Mutating a nanobody against an Rrf2 family transcriptional regulator

The target was an Rrf2 family transcriptional regulator from a Lentisphaerota bacterium.

Target sequence: MIQISATARYATRIMVTLARNASGFPIQARAIAREEAIPPDYALQILLKLKTAGLAASQRGVRGGFLLACDPTTTTVLDVIRAVDGDIGLAPCNRRKCPRISQCPTREVWDEAAQSLKQVLAAKTLADLAARHQAVSYEI

Starting nanobody, numbered sequentially along the chain: DVQLQASGGGSVQAGGSLRLSCVASQNILPRNRMGWYRQVPGSQRERVALISSKTAELAGSVEGRFTISRDNAKNSIYLQMNNLKPEDSAVYYCRALAGWEYWGQGTQVTVSS

Folding the sequences together gives this model.
């Protein structure tokens, strides 16, 4: 099964939560984890990766939290996935030595499929996703 | 560790102009968000302006009067404040989000009626 990794899916949800934070004050990692139903230690590991990539920033101190450090109108889902997983590939030929590289007739197909997937993910911004979350919420 | 040095505050008459500067001690990536906040004693800091590599956002109360700009080669951001009003009087702080949240020491702006 071709899947976006759990780390990438969680990272995207975390980034949307940070993007929705209109207050501009930091949100603690445990609060983000609780809101997104992510194991707390895993959420912190992902937040630290996002911080290293420049997508999130942390407040100093023992009660410090995290802030959105990027522009949500120009930061894409692809940017978030790359920050935690690296480049997207559909076959290991590009990530590992391929013993069949000189005789592999299908490599172009996997590369084209991966490129199409990247195009879709690059067309969606954090701002787009943050707006969709609000649109799904309603009162009866 | 990044240090932010804010400057350019002072006293002006209503309708006047000031230009604030904030210089970072180290390179900050163009995509990292920086901005200006202001604080009146007894209140929380409020956002005035944000800037990233491609976009700038102004608070509604200053839109059309203030402009934020960025010079990545000098690790600096600026706030051009025109048509100043007494309610703009505050301590102005710059903030950078570059791995950590960094604050400058602030610069006082006082607008007399």
């Amino acid at each position: 099964m071709i899947q976006i990794s759990a780390t990438a899916r969680y990272a995207t949800r975390i980034m949307v939560t940070l993007a929705r934070n209109a207050s501009g004050f930091p949100i603690q990692a445990r609060a983000i984890a609780r809101e997104e139903a992510i194991p707390p230690d895993y959420a912190l590991q992902i937040l630290l990766k996002l911080k290293t990539a420049g997508l999130a920033a942390s407040q100093r101190g023992v009660r410090g939290g995290f802030l959105l450090a990027c522009d949500p109108t120009t930061t894409t889902v692809l940017d978030v996935i790359r920050a935690v997983d690296g480049d997207i590939g559909l076959a290991p030929c590009n990530r590992r030595k391929c013993p069949r590289i000189s005789q592999c007739p299908t490599r172009e197909v996997w590369d084209e499929a991966a490129q199409s997937l990247k195009q879709v993910l690059a067309a969606k911004t954090l701002a787009d996703l943050a707006a969709r979350h609000q649109a799904v919420s309603y009162e009866i | 560790d990044v240090q932010l040095q804010a400057s350019g505050g002072g006293s002006v008459q209503a309708g006047g102009s000031l230009r604030l500067s904030c210089v970072a001690s180290q390179n900050i990536l163009p995509r990292n968000r920086m901005g200006w906040y202001r604080q009146v004693p007894g209140s929380q800091r409020e956002r005035v302006a944000l800037i990233s590599s491609k976009t700038a956002e102004l608070a509604g109360s200053v839109e059309g009067r203030f402009t934020i700009s960025r010079d990545n080669a000098k690790n600096s951001i600026y706030l051009q404040m025109n048509n100043l009003k007494p309610e703009d009087s505050a301590v102005y702080y710059c903030r950078a989000l570059a791995g950590w949240e960094y604050w400058g020491q602030g610069t006082q702006v006082t607008v007399s009626s």

All structures and binding effects described here were computed, not measured.

Design 1 modified the binder through T55N/W100E, and its predicted affinity fell sharply. In the starting nanobody, T55 in CDR2 hydrogen-bonded to target D71, while W100 in CDR3 lay against target K51, S58, Q59 and R60. The mutant could not be placed reliably on the target. Losing the broad indole surface was a plausible cause, though this pair alone could not separate the two mutations. The starting sequence remained the baseline.

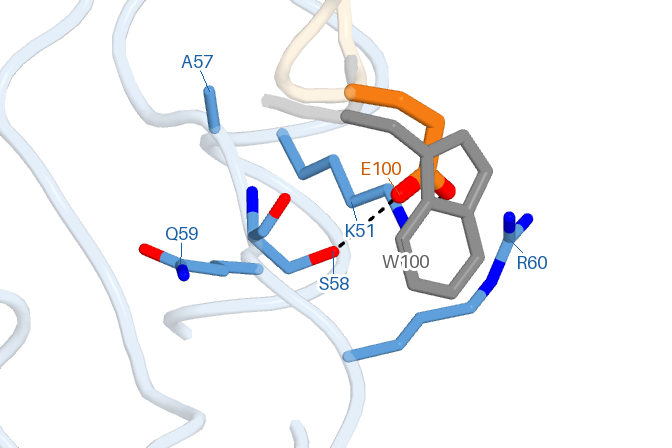
W100E beside target K51, S58, Q59 and R60, with the old side chain in gray, the new one in orange and target residues in blue. Here and below, any dashes link polar atoms that lie close in one sampled model; the text goes by what most predictions agree on, which may be fewer bonds.

Design 2 carried L29S/T55N, which greatly improved modelled binding. Binder position 29 in CDR1 made no consistent target contact as either leucine or serine. N55 kept the hydrogen bond and packing that threonine had with target D71 and added a hydrogen bond to target T73. The longer amide may have bridged this polar loop better, although an indirect contribution from L29S could not be excluded. Both mutations entered the baseline.

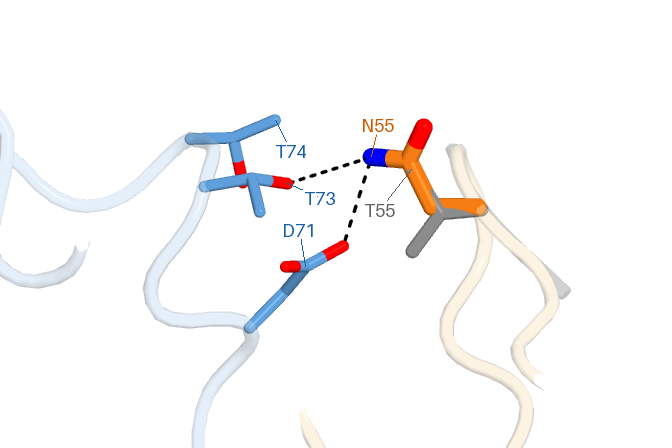
T55N beside target D71, T73 and T74.

For design 3, W100E alone, the prediction was that binding went down steeply. The tryptophan's packing against target K51 and S58 through R60 gave way to a complex with no dependable arrangement. Glutamate might seem a natural partner for lysine and arginine, but their long side chains also offer a surface for an aromatic ring, which a small carboxylate probably could not cover.

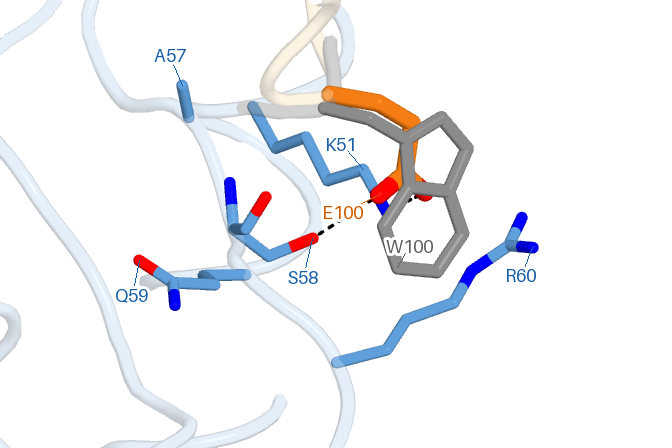
W100E with target K51 and A57 through R60.

In design 4, the N55S/L97F variant, the computed interaction was greatly weakened. Binder L97 in CDR3 had rested on a hydrophobic patch formed by target A57, L67 and A69, and N55 had reached target D71 and T73. No trustworthy binding mode emerged for the mutant. Phenylalanine may have been too bulky for the patch, or serine too short to span the loop, and neither was kept.

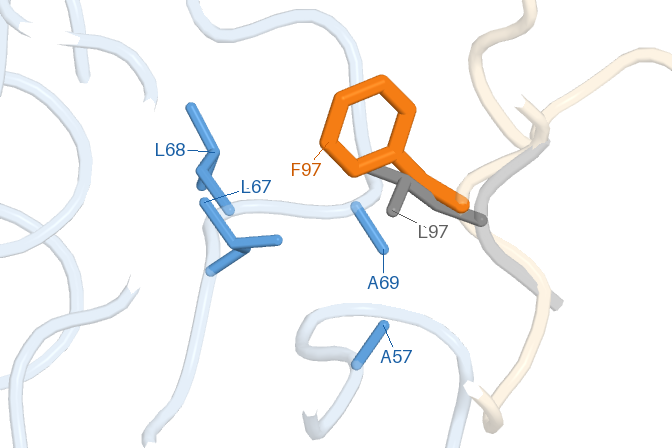
L97F overlaid on the baseline pose, with target A57, L67, L68 and A69.

Design 5 was R33T/E101Q, and the direction of predicted binding was strongly downward. Both binder positions kept their backbone hydrogen bonds, 33 with target A69 and 101 with target S58, and Q101 still hydrogen-bonded to target Q59. However, T33 lost arginine's packing against target A69 and C70, and Q101 lost glutamate's against L67. Elsewhere, binder N55 stopped packing against target D71, and binder R95 lost its hydrogen bond to the backbone of target G24. Backbone pairing apparently needed the side-chain contacts around it.

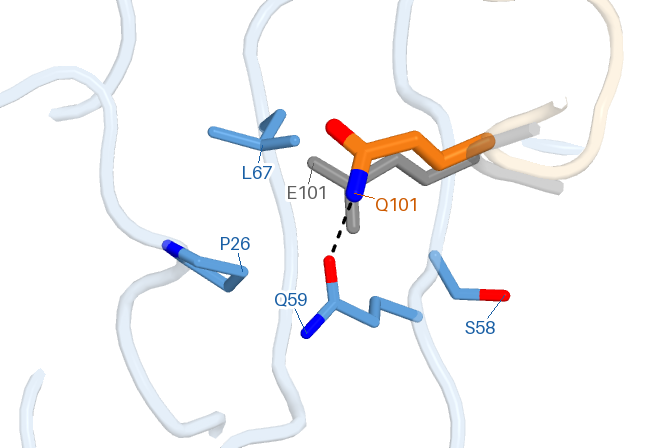
E101Q among target P26, S58, Q59 and L67.

With S52A in design 6, binding was expected to increase relative to the baseline. Serine at this CDR2 position had both touched target D71 and hydrogen-bonded to it. Alanine kept only the packing, while binder R33 gained contact with target L68. A hydroxyl has to shed water to bond at an interface, and with binder N55 already serving D71, this one may not have repaid that cost. S52A joined L29S/T55N in the baseline.

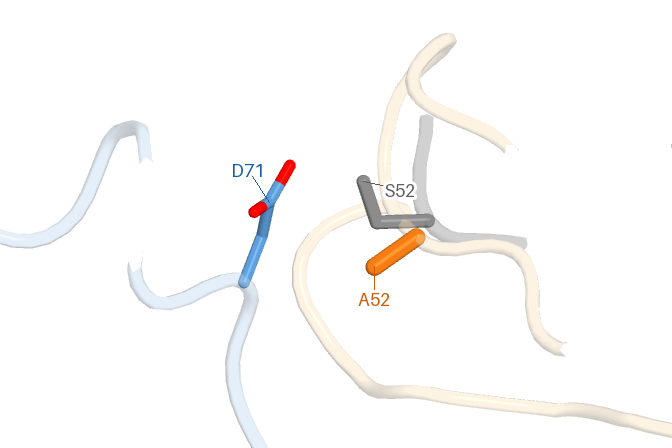
S52A next to target D71.

Design 7 altered CDR1 through R31K/R33P, and modelled affinity dropped a long way. Binder R31 had formed a salt bridge with target D79, and R33 had lain along target L68, A69 and C70 while pairing its backbone with A69. The mutant found no convincing placement. Proline lacks a backbone NH and restricts the chain, so it could have disrupted that pairing, but lysine's shorter reach may also have mattered.

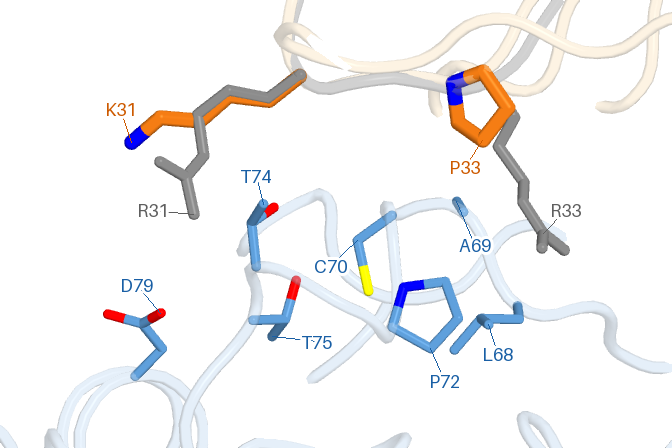
R31K/R33P with target L68, A69, C70 and D79.

Design 8 brought in R31V/Y102Q, which made predicted binding much worse. In the baseline these binder residues held separate parts of the site, R31 pairing with D79 on a target helix and Y102 hydrogen-bonding to R60 in a target loop. Valine cannot form a salt bridge, and glutamine lacks tyrosine's rigid ring. Either change could have been responsible, as the new complex was too uncertain to read.

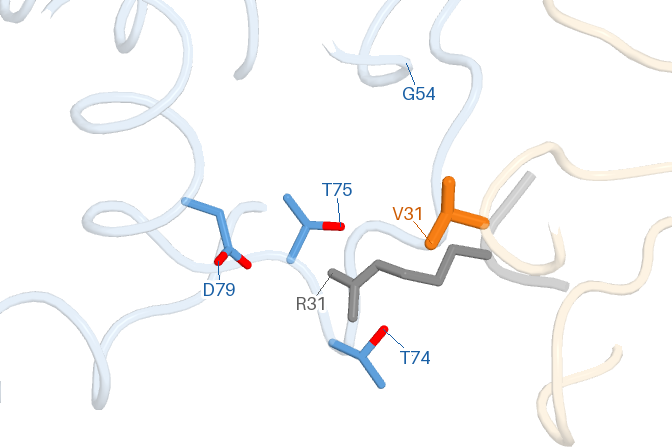
R31V superimposed on the baseline pose, near target G54, T74, T75 and D79.

The computed call for design 9, W100E on the baseline that now included S52A, was that binding was far down. This time the glutamate could be placed, and it formed salt bridges with target K51 and R60 plus a hydrogen bond to S58. Those attractive-looking contacts replaced tryptophan's packing across target K51, S58, Q59 and R60. Exposed salt bridges compete with water, and here they seemed to be worth much less than the surface the ring had buried.

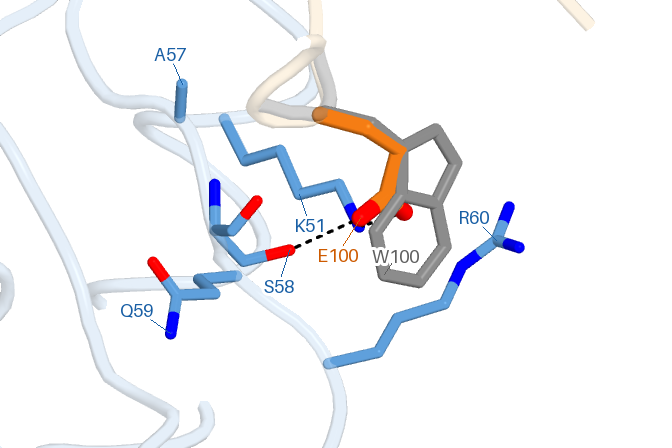
W100E among target K51, A57, S58, Q59 and R60.

In design 10, the L97Y/A98T variant, the modelled interaction was severely weakened. Binder L97 had fitted against target A57, L67 and A69, while A98 only grazed A57. There was no reliable structure from which to read new contacts. Tyrosine would bring bulk and a hydroxyl to a nonpolar patch, and a branched threonine next door might crowd CDR3, so both remained suspects.

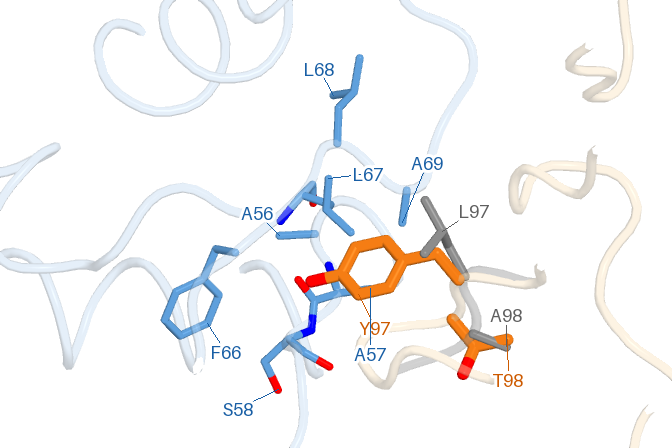
L97Y/A98T laid over the baseline pose, with target A56, A57, S58, L67 and A69.

Design 11 was N32Q/N55H, and predicted binding moved in no clear direction. Binder N32 had hydrogen-bonded to the backbone of target G54 and A69, whereas the longer glutamine only brushed them. H55 preserved the hydrogen bond and packing with target D71 and also leaned on T73, and binder R33 gained a hydrogen bond to the backbone of target C70. Gains and losses may have cancelled, or both mutations may have been close to neutral. The baseline did not change.

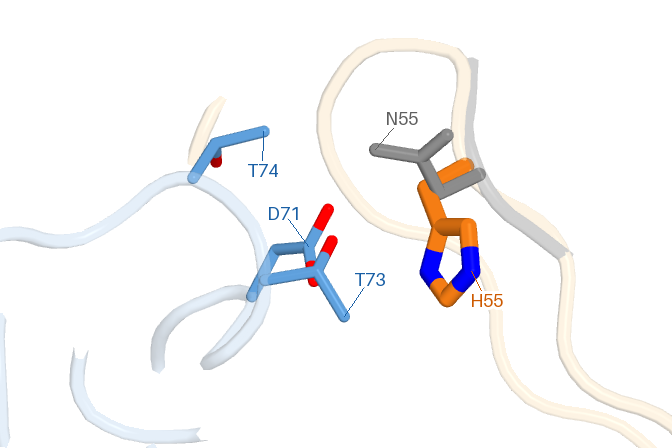
N55H beside target D71, T73 and T74.

With N55D/Y102F in design 12, binding was expected to fall well below the baseline. D55 had a backbone hydrogen bond to target D71, but it put a negative charge beside that carboxylate, where asparagine had offered a neutral donor. Binder F102, lacking the tyrosine hydroxyl, lost the hydrogen bond to target R60 and hardly reached it. Charge repulsion and the missing bond were both credible causes.

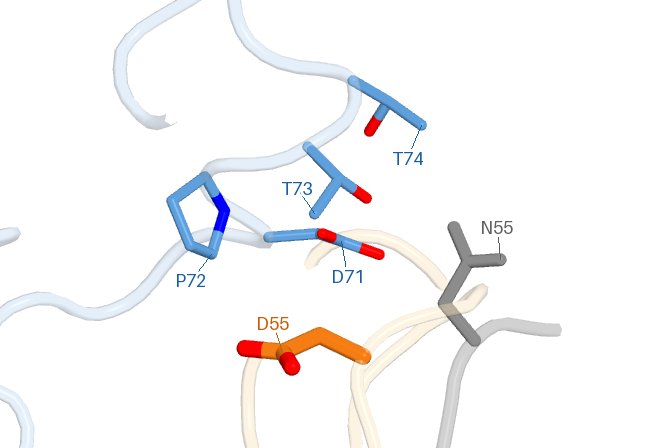
N55D with target D71, P72, T73 and T74.

Design 13 changed the binder through S29L/G99R, and its computed affinity fell heavily. S29 had no lasting target contact, while G99 in CDR3 paired its backbone with S58 on a target strand. The mutant gave no credible docked structure. Leucine at 29 had been compatible with a bound pose in the starting nanobody, which suggested that arginine crowded the strand pairing, though the reversion could have cost something too.

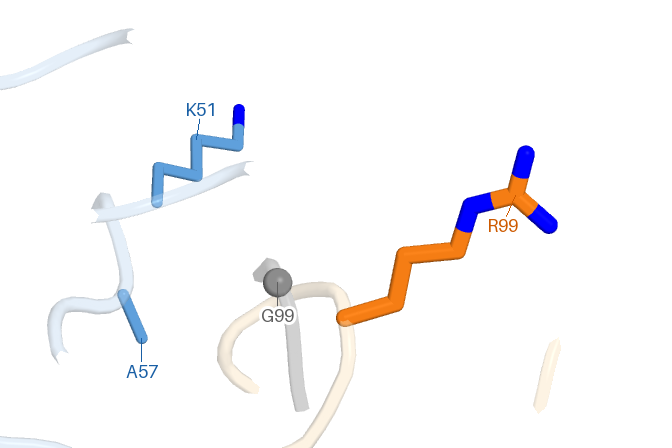
G99R overlaid on the baseline pose, near target K51 and A57.

Design 14 carried R95I/G99M, which substantially worsened predicted binding. I95 lost arginine's hydrogen bond to the backbone of target G24 and found no stable replacement. M99 kept the backbone pairing with target S58 and added packing against K51, but neighbouring binder W100 lost contact with target Q59. New contacts appeared from binder R31, R47 and E101 to target D71, A22 and Q59, respectively. The interface seemed to have shifted, and its contacts alone did not explain so large a drop.

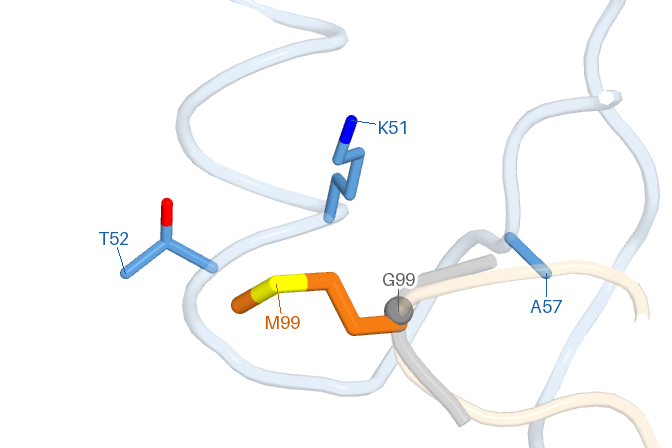
G99M beside target K51, T52 and A57.

For design 15, R31N/L97W, the prediction put binding sharply down. Asparagine removed the charge that binder R31 had presented to target D79, and tryptophan put a much larger side chain where leucine had met target A57, L67 and A69. No well-defined complex resulted. Phenylalanine, tyrosine and tryptophan at 97 had now all fared badly, consistent with limited room, although each had come with a second mutation.

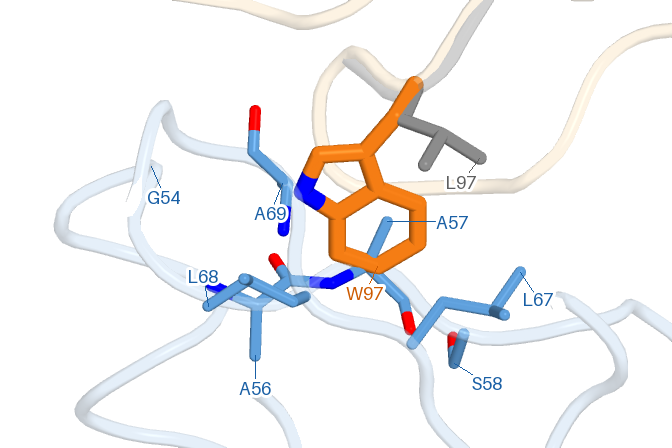
L97W superimposed on the baseline pose, with target A57, L67, A69 and their neighbours.

In design 16, the N55W/L97S variant, the predicted interaction was much weaker, and the binder's position was unresolved. Serine would leave the target's A57, L67 and A69 patch poorly covered, while tryptophan might not fit where binder N55 had hydrogen-bonded to target D71. A small polar residue at 97 thus looked no more promising than the aromatics, with the same caveat about its partner mutation.

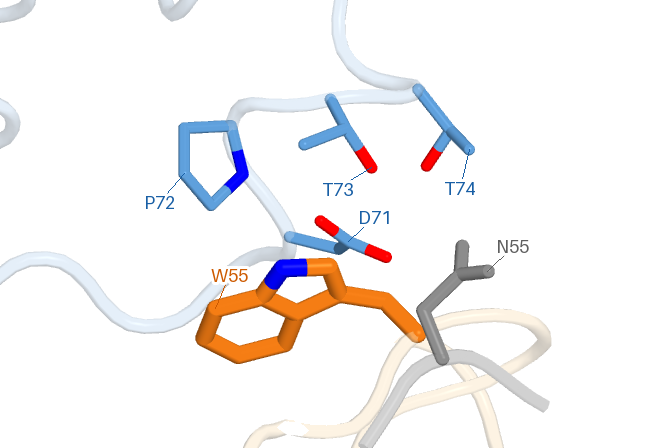
N55W laid over the baseline pose, beside target D71 through T74.

The best overall was design 6, carrying L29S/T55N/S52A. It was predicted to bind far better than the starting nanobody, with moderate confidence in the modelled interface.

Final sequence: DVQLQASGGGSVQAGGSLRLSCVASQNISPRNRMGWYRQVPGSQRERVALIASKNAELAGSVEGRFTISRDNAKNSIYLQMNNLKPEDSAVYYCRALAGWEYWGQGTQVTVSS

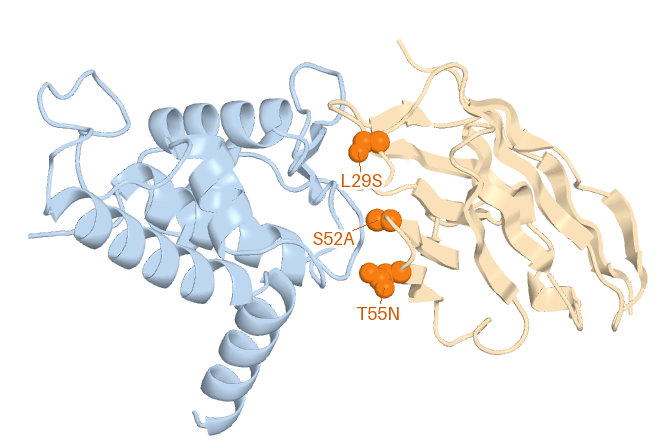
The whole final complex, with the target in pale blue, the binder in pale orange and the side chains changed from the start as orange spheres.

Against this target, the predictions favored a CDR3 that paired its backbone with target S58 through G99 and E101, with well-fitted side chains around it. The clearest preference was for tryptophan at 100, spread over target K51 and S58 through R60, where glutamate did poorly even when it made salt bridges. Evidence from paired mutations also supported a medium-sized aliphatic residue at 97 for target A57, L67 and A69, and long arginines at 31, 33 and 95 for target D79, L68 through C70, and G24, respectively. The same kind of evidence supported keeping G99, E101 and the Y102 hydroxyl that reached target R60.

At the target's D71 loop, the predictions favored alanine at binder position 52 and a neutral hydrogen-bond donor at 55, either asparagine or possibly histidine. They argued against an acid beside D71, aromatics or serine at 97, proline or threonine at 33, large residues at 99, and trading the aromatic packing at 100 for charge pairing.